Engineer: The target is a phage tail assembly protein from Pseudomonas.

Target sequence: MADKLSFILKFPFKTAAGVQLDSMTIKRLKRKDISAAQAATKDEGVLEDMLCAKMLGITLEDLGEFDIADSKLATEVLREMSNGRDIAAVLGRSAVASAEVAAIGNSPA

Starting binder sequence: MSIEERIDRIRELSLEEIKELLREMAKYSPIMRRLAEVVREDLEYFEENPELREELFGFLEMLVDQFRLTLEEIRRARRARRSQ

Co-folded model of the target and the binder:
Amino acid sequence: MADKLSFILKFPFKTAAGVQLDSMTIKRLKRKDISAAQAATKDEGVLEDMLCAKMLGITLEDLGEFDIADSKLATEVLREMSNGRDIAAVLGRSAVASAEVAAIGNSPA
Amino acid sequence: MSIEERIDRIRELSLEEIKELLREMAKYSPIMRRLAEVVREDLEYFEENPELREELFGFLEMLVDQFRLTLEEIRRARRARRSQ
Repeated sequence: MADKLSFILKFPFKTAAGVQLDSMTIKRLKRKDISAAQAATKDEGVLEDMLCAKMLGITLEDLGEFDIADSKLATEVLREMSNGRDIAAVLGRSAVASAEVAAIGNSPA
Repeated sequence: MSIEERIDRIRELSLEEIKELLREMAKYSPIMRRLAEVVREDLEYFEENPELREELFGFLEMLVDQFRLTLEEIRRARRARRSQ
């Protein structure tokens, strides 16, 4: 239970389907995930989007609605995961202080 | 047979059944349509090159993943409306 990592949006939004999106559980990717995405596209930008979407468990449409700051952070998390590094450091304190980050996310002004 | 049941058995489907499945999934979003078109354009190539079968299923796996997420979001939106 305590081993989940959350990606907390700095700029939460409501998706086209009407779902409020505030945070997502980060999923680790395997080599086969990369191979499947590479089989689907030769465009490295699309490839990165596919992998980010899979890592965050969201649709490509919803990923396309991220604020650019959230998109940049998602890409950085993907890169650090790919290099085997501790992604909690990239997220700042969001994995260790999920309640604190969630409180900030719940007060979107 | 539901779309989800066919997806679960996707390795057992004929090429024509895969084409039909792609057409049905394409109705769910513009991204699904685009991905389905990319795969469909290559299906005859994969049929003629059975050693590339795993590459075909790599394509289909990514598409299936996106489709399941789309359905899950639709279900979540429906539950939220019922809770009003």

Analyst: Every structure and binding outcome here is a model's prediction, not a measurement.

Engineer: What predicted consequence does F59V/E73Q in the binder have for binding?

Analyst: Binder Phe59 rests on target Ala39 and Ala40. Binder Glu73 hydrogen-bonds to target Thr15, touches Ala17 and Val19, and lies near the similarly charged Asp62. Predicted binding becomes weaker, so the starting design remains the baseline. The variant has no reliable placement, and either substitution could be responsible.

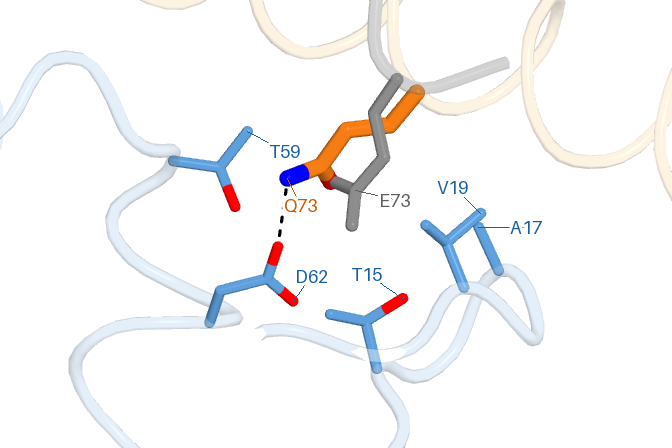
E73Q near target Thr15, Ala17 and Asp62, with the old side chain gray, the new one orange and target residues blue. Here and below, any dashes link polar atoms that lie close in one sampled model; the text follows the consensus of the predictions, so the two can differ.

Engineer: Is V38L/F59H/E73R predicted to sacrifice binding strength?

Analyst: This changes the same helix 4 positions plus binder Val38, which grazes target Ala40 from helix 3. Yes, predicted strength is sacrificed, and the docking is uncertain. Arginine could in principle attract target Asp62, but this combination shows no net benefit.

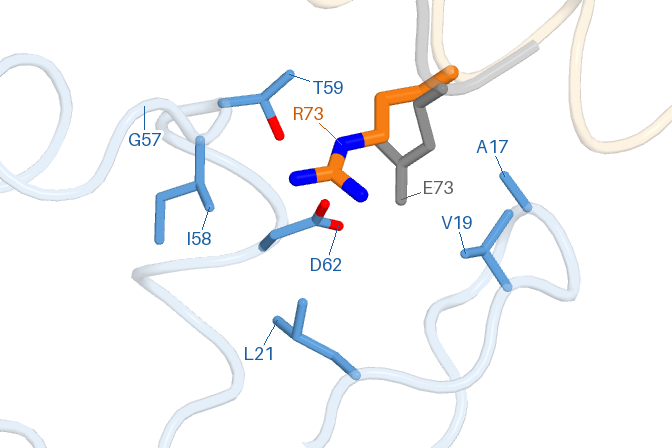
E73R beside target Ala17, Thr59 and Asp62.

Engineer: Would ordering E73M alone give me a better binder?

Analyst: It removes the carboxylate that bonds to target Thr15. No, a worse binder is predicted, without a dependable pose. I infer that the glutamate's polar interactions outweigh any repulsion from target Asp62.

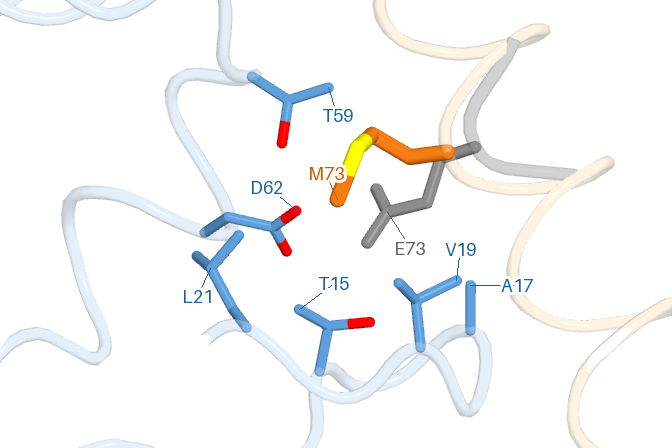
E73M laid onto the baseline pose, near target Thr15, Val19 and Asp62.

Engineer: What does F59Y/E61D/L69N do?

Analyst: Besides the contact from binder Phe59 to the target alanines, binder Glu61 brushes target Lys32, and binder Leu69 lies against target Gly57 and Ile58. Predicted binding is about unchanged, and the baseline stays. However, the binder docks differently: its Tyr59 meets target Ile8, its Asn69 grazes target Lys10, and its Asp61 has no consistent partner. That says little about the original site.

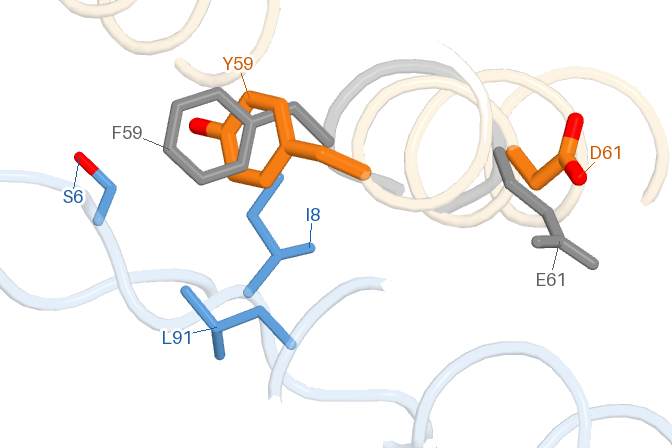
F59Y/E61D with the old binder laid onto the new pose, near target Ser6, Ile8 and Leu91.

Engineer: Does D65P/E73L/A77M sacrifice predicted strength?

Analyst: Binder Asp65 forms a salt bridge with target Lys54, while binder Glu73 and, faintly, Ala77 touch target Ala17 and Val19. Yes, computed strength falls, and no clear pose emerges. Proline cannot keep the bridge and may distort helix 4, though losing the glutamate could suffice.

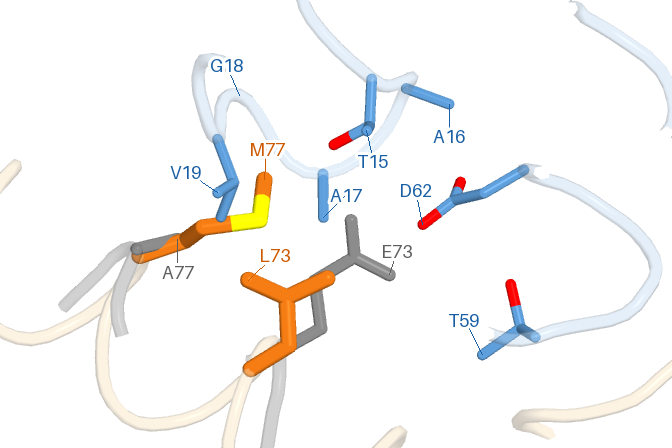
E73L/A77M laid onto the baseline pose, near target Thr15, Ala17 and Val19.

Engineer: Would ordering I31G/R40I give me a better binder?

Analyst: In helix 3, binder Ile31 touches target Leu60 and Glu61, hydrogen-bonding to the latter through its backbone. Binder Arg40 has no lasting target contact. Yes, a better binder is predicted, and it becomes the baseline.

Binder Gly31 keeps the backbone bond, and Ile40 still has no partner. Binder Arg34 gains contact with target Val46 and a salt bridge to Asp49, while binder Leu35 reaches target Met50. Some contacts go, including binder Phe59 with target Ala39 and binder Glu73's bond to target Thr15. Removing bulk may let helix 3 settle differently, but this pair cannot separate the substitutions.

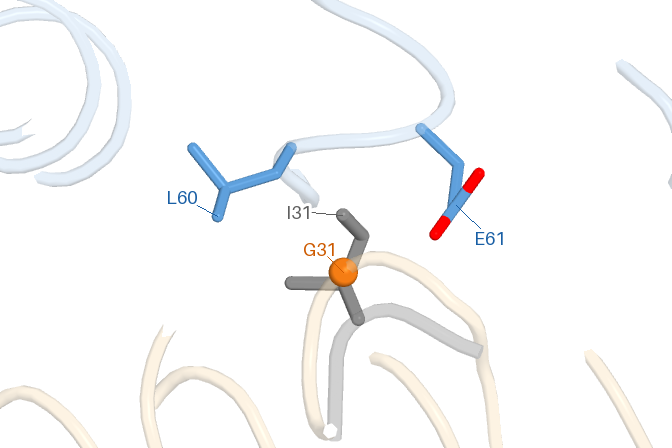
I31G beside target Leu60 and Glu61.

Engineer: What consequence does I40R/F59Y/E73Q have?

Analyst: Binder Ile40 has no target partner, and binder Phe59 now nestles among target Ala36, Ala37, Ala40 and Met50. Binder Glu73 now hydrogen-bonds to target Thr59. Predicted binding becomes much weaker, with no trustworthy pose to explain why. Replacing that glutamate again accompanies a loss, though the other substitutions may contribute.

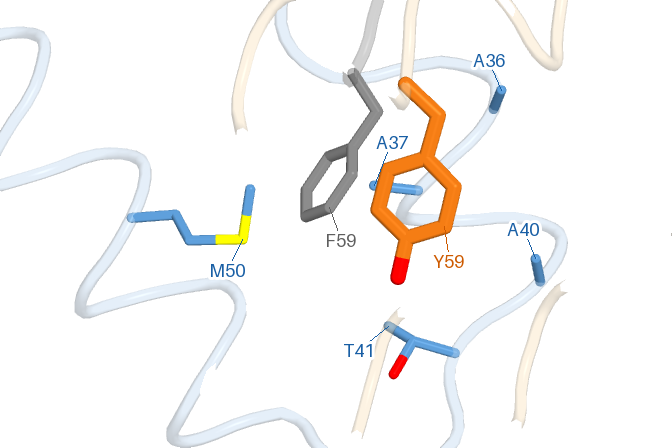
F59Y among target Ala36, Ala37, Ala40 and Met50.

Engineer: Is D42R expected to sacrifice strength?

Analyst: Binder Asp42, in helix 3, only skims target Ala40 and Thr41. No, predicted strength improves greatly, and D42R joins the baseline. Arginine lies against target Ala40 and hydrogen-bonds to the backbone of Ala39. Its reach and hydrogen-bond donors probably suit the end of this target helix, despite the positive charge of target Lys42 nearby.

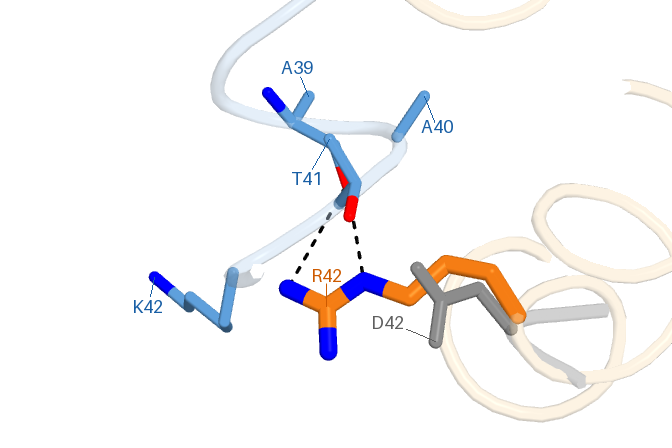
D42R beside target Ala39, Ala40, Thr41 and Lys42.

Engineer: Would L35I/R42P/F46V be a better binder to order?

Analyst: Along with that arginine, it replaces binder Leu35, on target Met50 and Leu60, and binder Phe46, on target Ala39 and Ala40. No, an equivalent binder is predicted, so the baseline holds.

Binder Ile35 keeps the leucine's partners, Pro42 touches target Ala40 without the hydrogen bond, and binder Val46 loses contact. Binder Leu56 now covers target Ala39 and Ala40, which may compensate, although other contacts disappear, including the salt bridge to target Lys54.

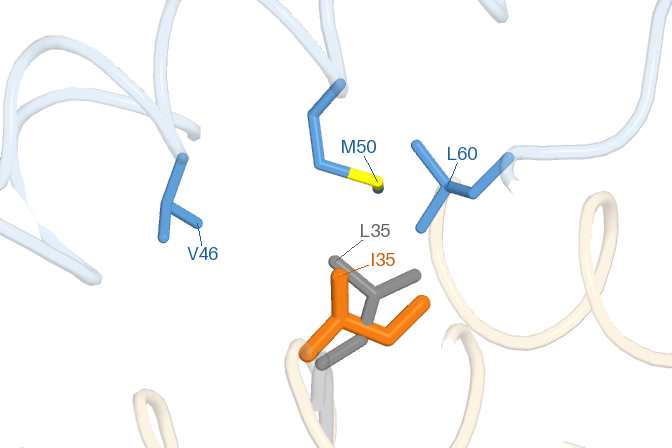
L35I near target Val46, Met50 and Leu60.

Engineer: How does G31I/F59Y affect binding?

Analyst: Binder Gly31 bonds through its backbone to target Glu61, and binder Phe59 occupies the target's alanine patch beside Met50. Predicted binding becomes much weaker, and the placement is unresolved. Both substitutions add bulk at the interface, so crowding at either is possible.

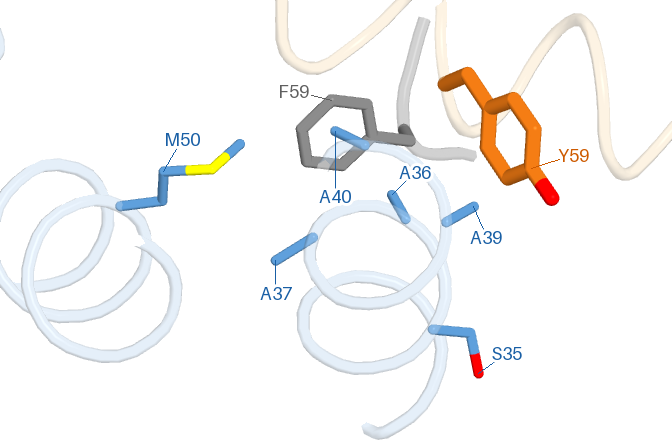
F59Y beside target Ala36, Ala37, Ala40 and Met50.

Engineer: Does M32V/F59Y cost any predicted strength?

Analyst: Binder Met32 just reaches target Glu61, and binder Phe59 sits on that same patch. No, modelled strength is preserved, and the baseline stays. Binder Val32 makes no regular contact, while Tyr59 touches target Ala40 and Met50. Tyrosine can evidently fit, which casts suspicion on G31I in the previous variant.

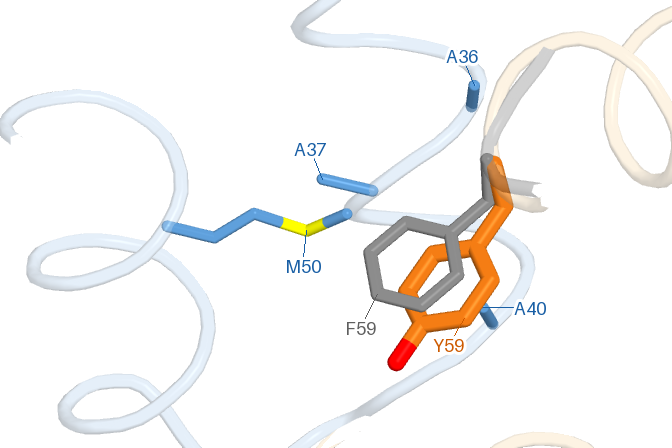
F59Y with target Ala36, Ala37, Ala40 and Met50.

Engineer: Would ordering G31I alone improve on what I have?

Analyst: Binder Gly31 offers only its backbone bond to target Glu61. No, a far worse binder is predicted. Isoleucine touches target Leu60 and Glu61 again, but the backbone bond goes. Binder Arg34 also loses target Val46 and Asp49, and binder Val38 loses target Thr41. This isolates glycine's value: having no side chain probably lets the rest of helix 3 engage.

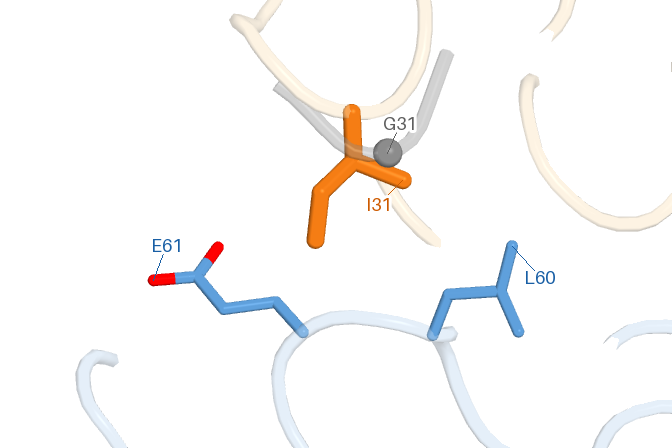
G31I next to target Leu60 and Glu61.

Engineer: What consequence does R42W have?

Analyst: Binder Arg42 bonds to the backbone of target Ala39 and leans on Ala40. Computed binding becomes much weaker. Tryptophan keeps the contact with target Ala40 but loses the bond. Binder Phe46 also leaves target Ala39, although binder Arg76 gains target Ala17. Since the proline variant tolerates losing that bond, the bulky ring disturbing its neighbours may be part of the cause.

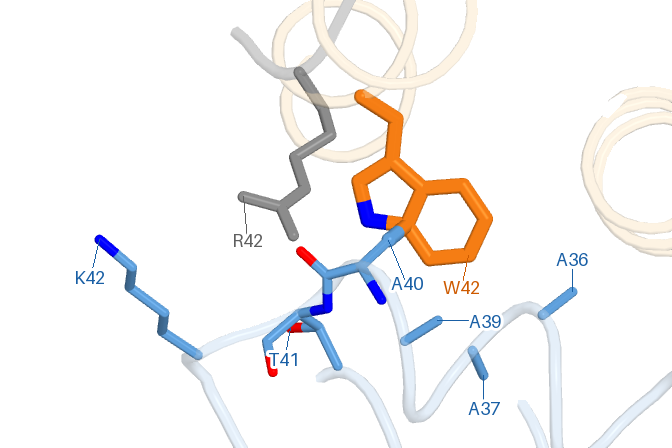
R42W near target Ala39, Ala40 and Lys42.

Engineer: Is F57V/F59Y/T70V predicted to sacrifice strength?

Analyst: In binder helix 4, Phe57 has no persistent target contact, Phe59 covers the alanine patch, and Thr70 grazes target Thr59. No, predicted strength improves, and all three substitutions enter the baseline.

Binder Tyr59 sits on target Ala36, Ala40 and Met50. Binder Val70 rests against target Thr59, binder Val39 gains target Ala40, and binder Val57 has no partner. Snugger nonpolar packing is a plausible reason, but no single substitution can take the credit.

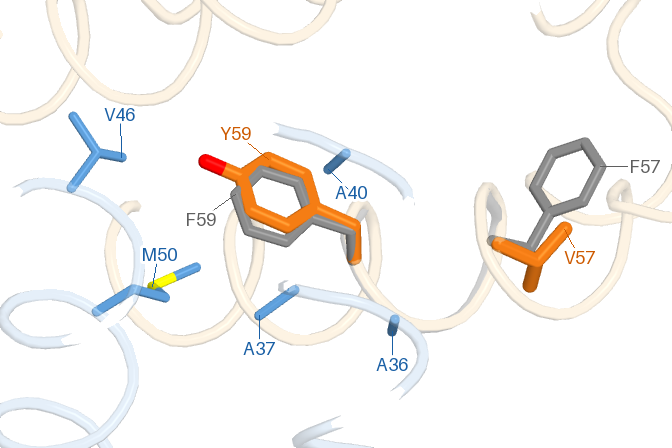
F59Y/F57V with target Ala36, Ala40 and Met50.

Engineer: Would ordering F46Y give me a better binder?

Analyst: Binder Phe46 lies across target Ala39 and Ala40. No, a much worse binder is expected. Tyrosine hydrogen-bonds to the backbone of both alanines, but binder Val38 shifts from target Val46 to Ala40, binder Val39 loses target Ala40, and binder Glu73 loses its bond to target Thr59. Accommodating the hydroxyl seems to cost more across the interface than the new bonds return.

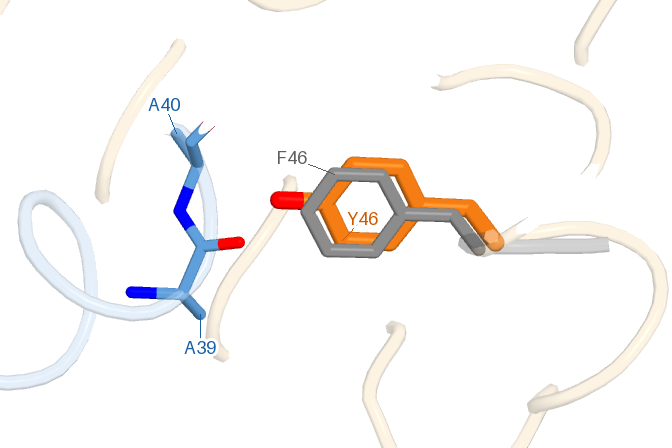
F46Y beside target Ala39 and Ala40.

Engineer: What does R42K do to binding?

Analyst: Binder Arg42 still engages target Ala40 and the backbone of Ala39. Predicted binding becomes weaker. Lysine keeps both interactions, but binder Val39 loses target Ala40. Charge and a hydrogen bond are apparently not the whole story, and arginine's broad, flat tip may better support the surrounding packing.

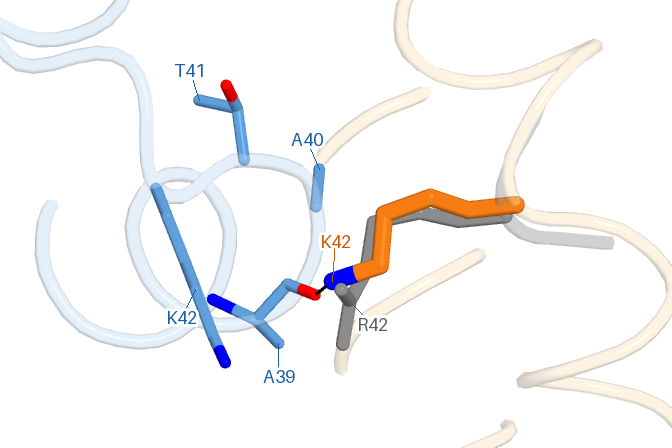
R42K near target Ala39, Ala40 and Lys42.

Engineer: Does V38L/L69S sacrifice modelled strength?

Analyst: Binder Val38 sits against target Thr41 and Val46, and binder Leu69 against target Ile58. Yes, predicted strength drops sharply, leaving no convincing pose. Leucine may crowd one site, or serine may leave the other poorly covered.

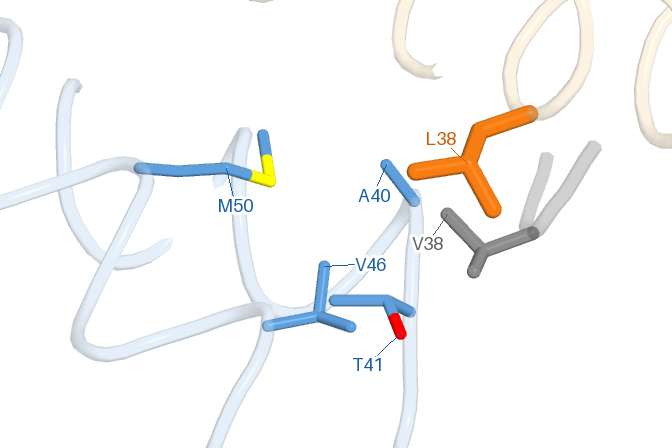
V38L among target Ala40, Thr41, Val46 and Met50.

Engineer: Would E55K/E73L be a better order?

Analyst: Binder Glu55 lies along target Ser35, Ala36 and Ala39. Binder Glu73 touches target Ala17 and bonds to Thr59. No, a far worse binder is predicted, with uncertain docking. Leucine cannot make that side-chain bond, consistent with earlier losses at this position, but the charge reversal in E55K may also matter.

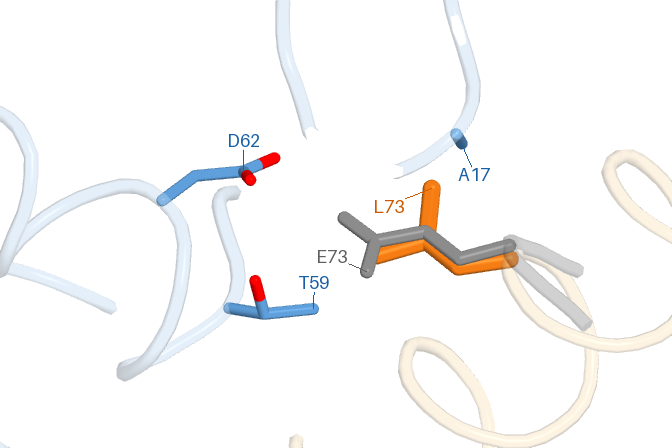
E73L laid onto the baseline pose, near target Ala17, Thr59 and Asp62.

Engineer: What consequence does L35V/D65Y/R76L have?

Analyst: Binder Leu35 touches target Met50 and Leu60, binder Asp65 pairs with target Lys54, and binder Arg76 skims target Ala17 and Val19. Predicted binding is essentially unchanged, so the baseline stands.

Binder Val35 and Leu76 keep the same partners. Binder Tyr65 lies against target Lys54 and Gly57 and hydrogen-bonds to Lys27. Those contacts, with added packing on target Ala37 and Leu60, may offset the lost salt bridge.

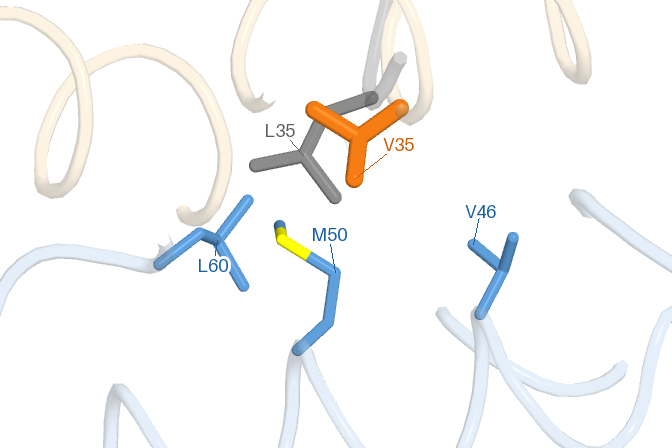
L35V beside target Val46, Met50 and Leu60.

Engineer: Which design is best overall?

Analyst: The one carrying I31G/R40I/D42R/F57V/F59Y/T70V. It is predicted to bind far better than the start, with a confidently modelled interface.

Final binder sequence: MSIEERIDRIRELSLEEIKELLREMAKYSPGMRRLAEVVIERLEYFEENPELREELVGYLEMLVDQFRLVLEEIRRARRARRSQ

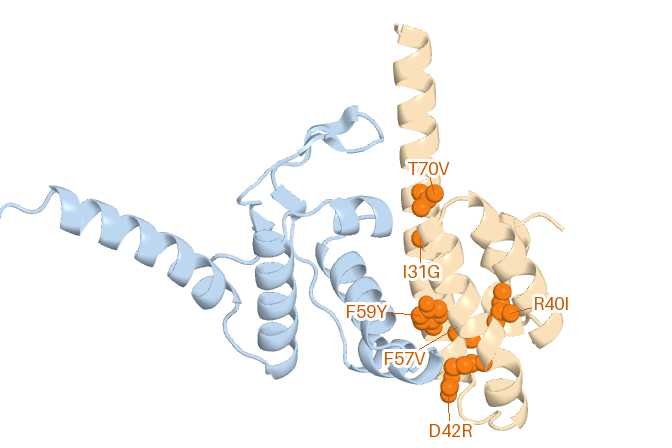
The whole final complex, with the target pale blue, the binder pale orange and side chains that differ from the start as orange spheres.

Engineer: What does this target want from a binder?

Analyst: The predictions favor two helices covering the target's alanine patch, Met50 and the stretch from Ile58 to Glu61. On binder helix 3, they favor Gly31, whose backbone bonds to target Glu61 and which seems to let binder Arg34 reach target Asp49. Binder Leu35, Val38, Val39 and Phe46 supply nonpolar packing. Among single substitutions at binder position 42, arginine is preferred to aspartate, lysine and tryptophan, although proline is tolerated alongside L35I/F46V.

On binder helix 4, they favor phenylalanine or tyrosine at 59, nonpolar Met62, Leu69 and Val70, Gln66 bonding to the target backbone, and Glu73 bonding to target Thr59. Within the combinations tried, binder position 35 accepts other branched nonpolar residues, and position 65 can trade its salt bridge for tyrosine's contacts.

The predictions argue against isoleucine at binder position 31, tyrosine at 46 and replacing Glu73, even though it sits near a like charge. Leucine at 38 is also suspect, but never appears alone. They favor judging each substitution by the whole interface, since a new local contact can come with losses elsewhere.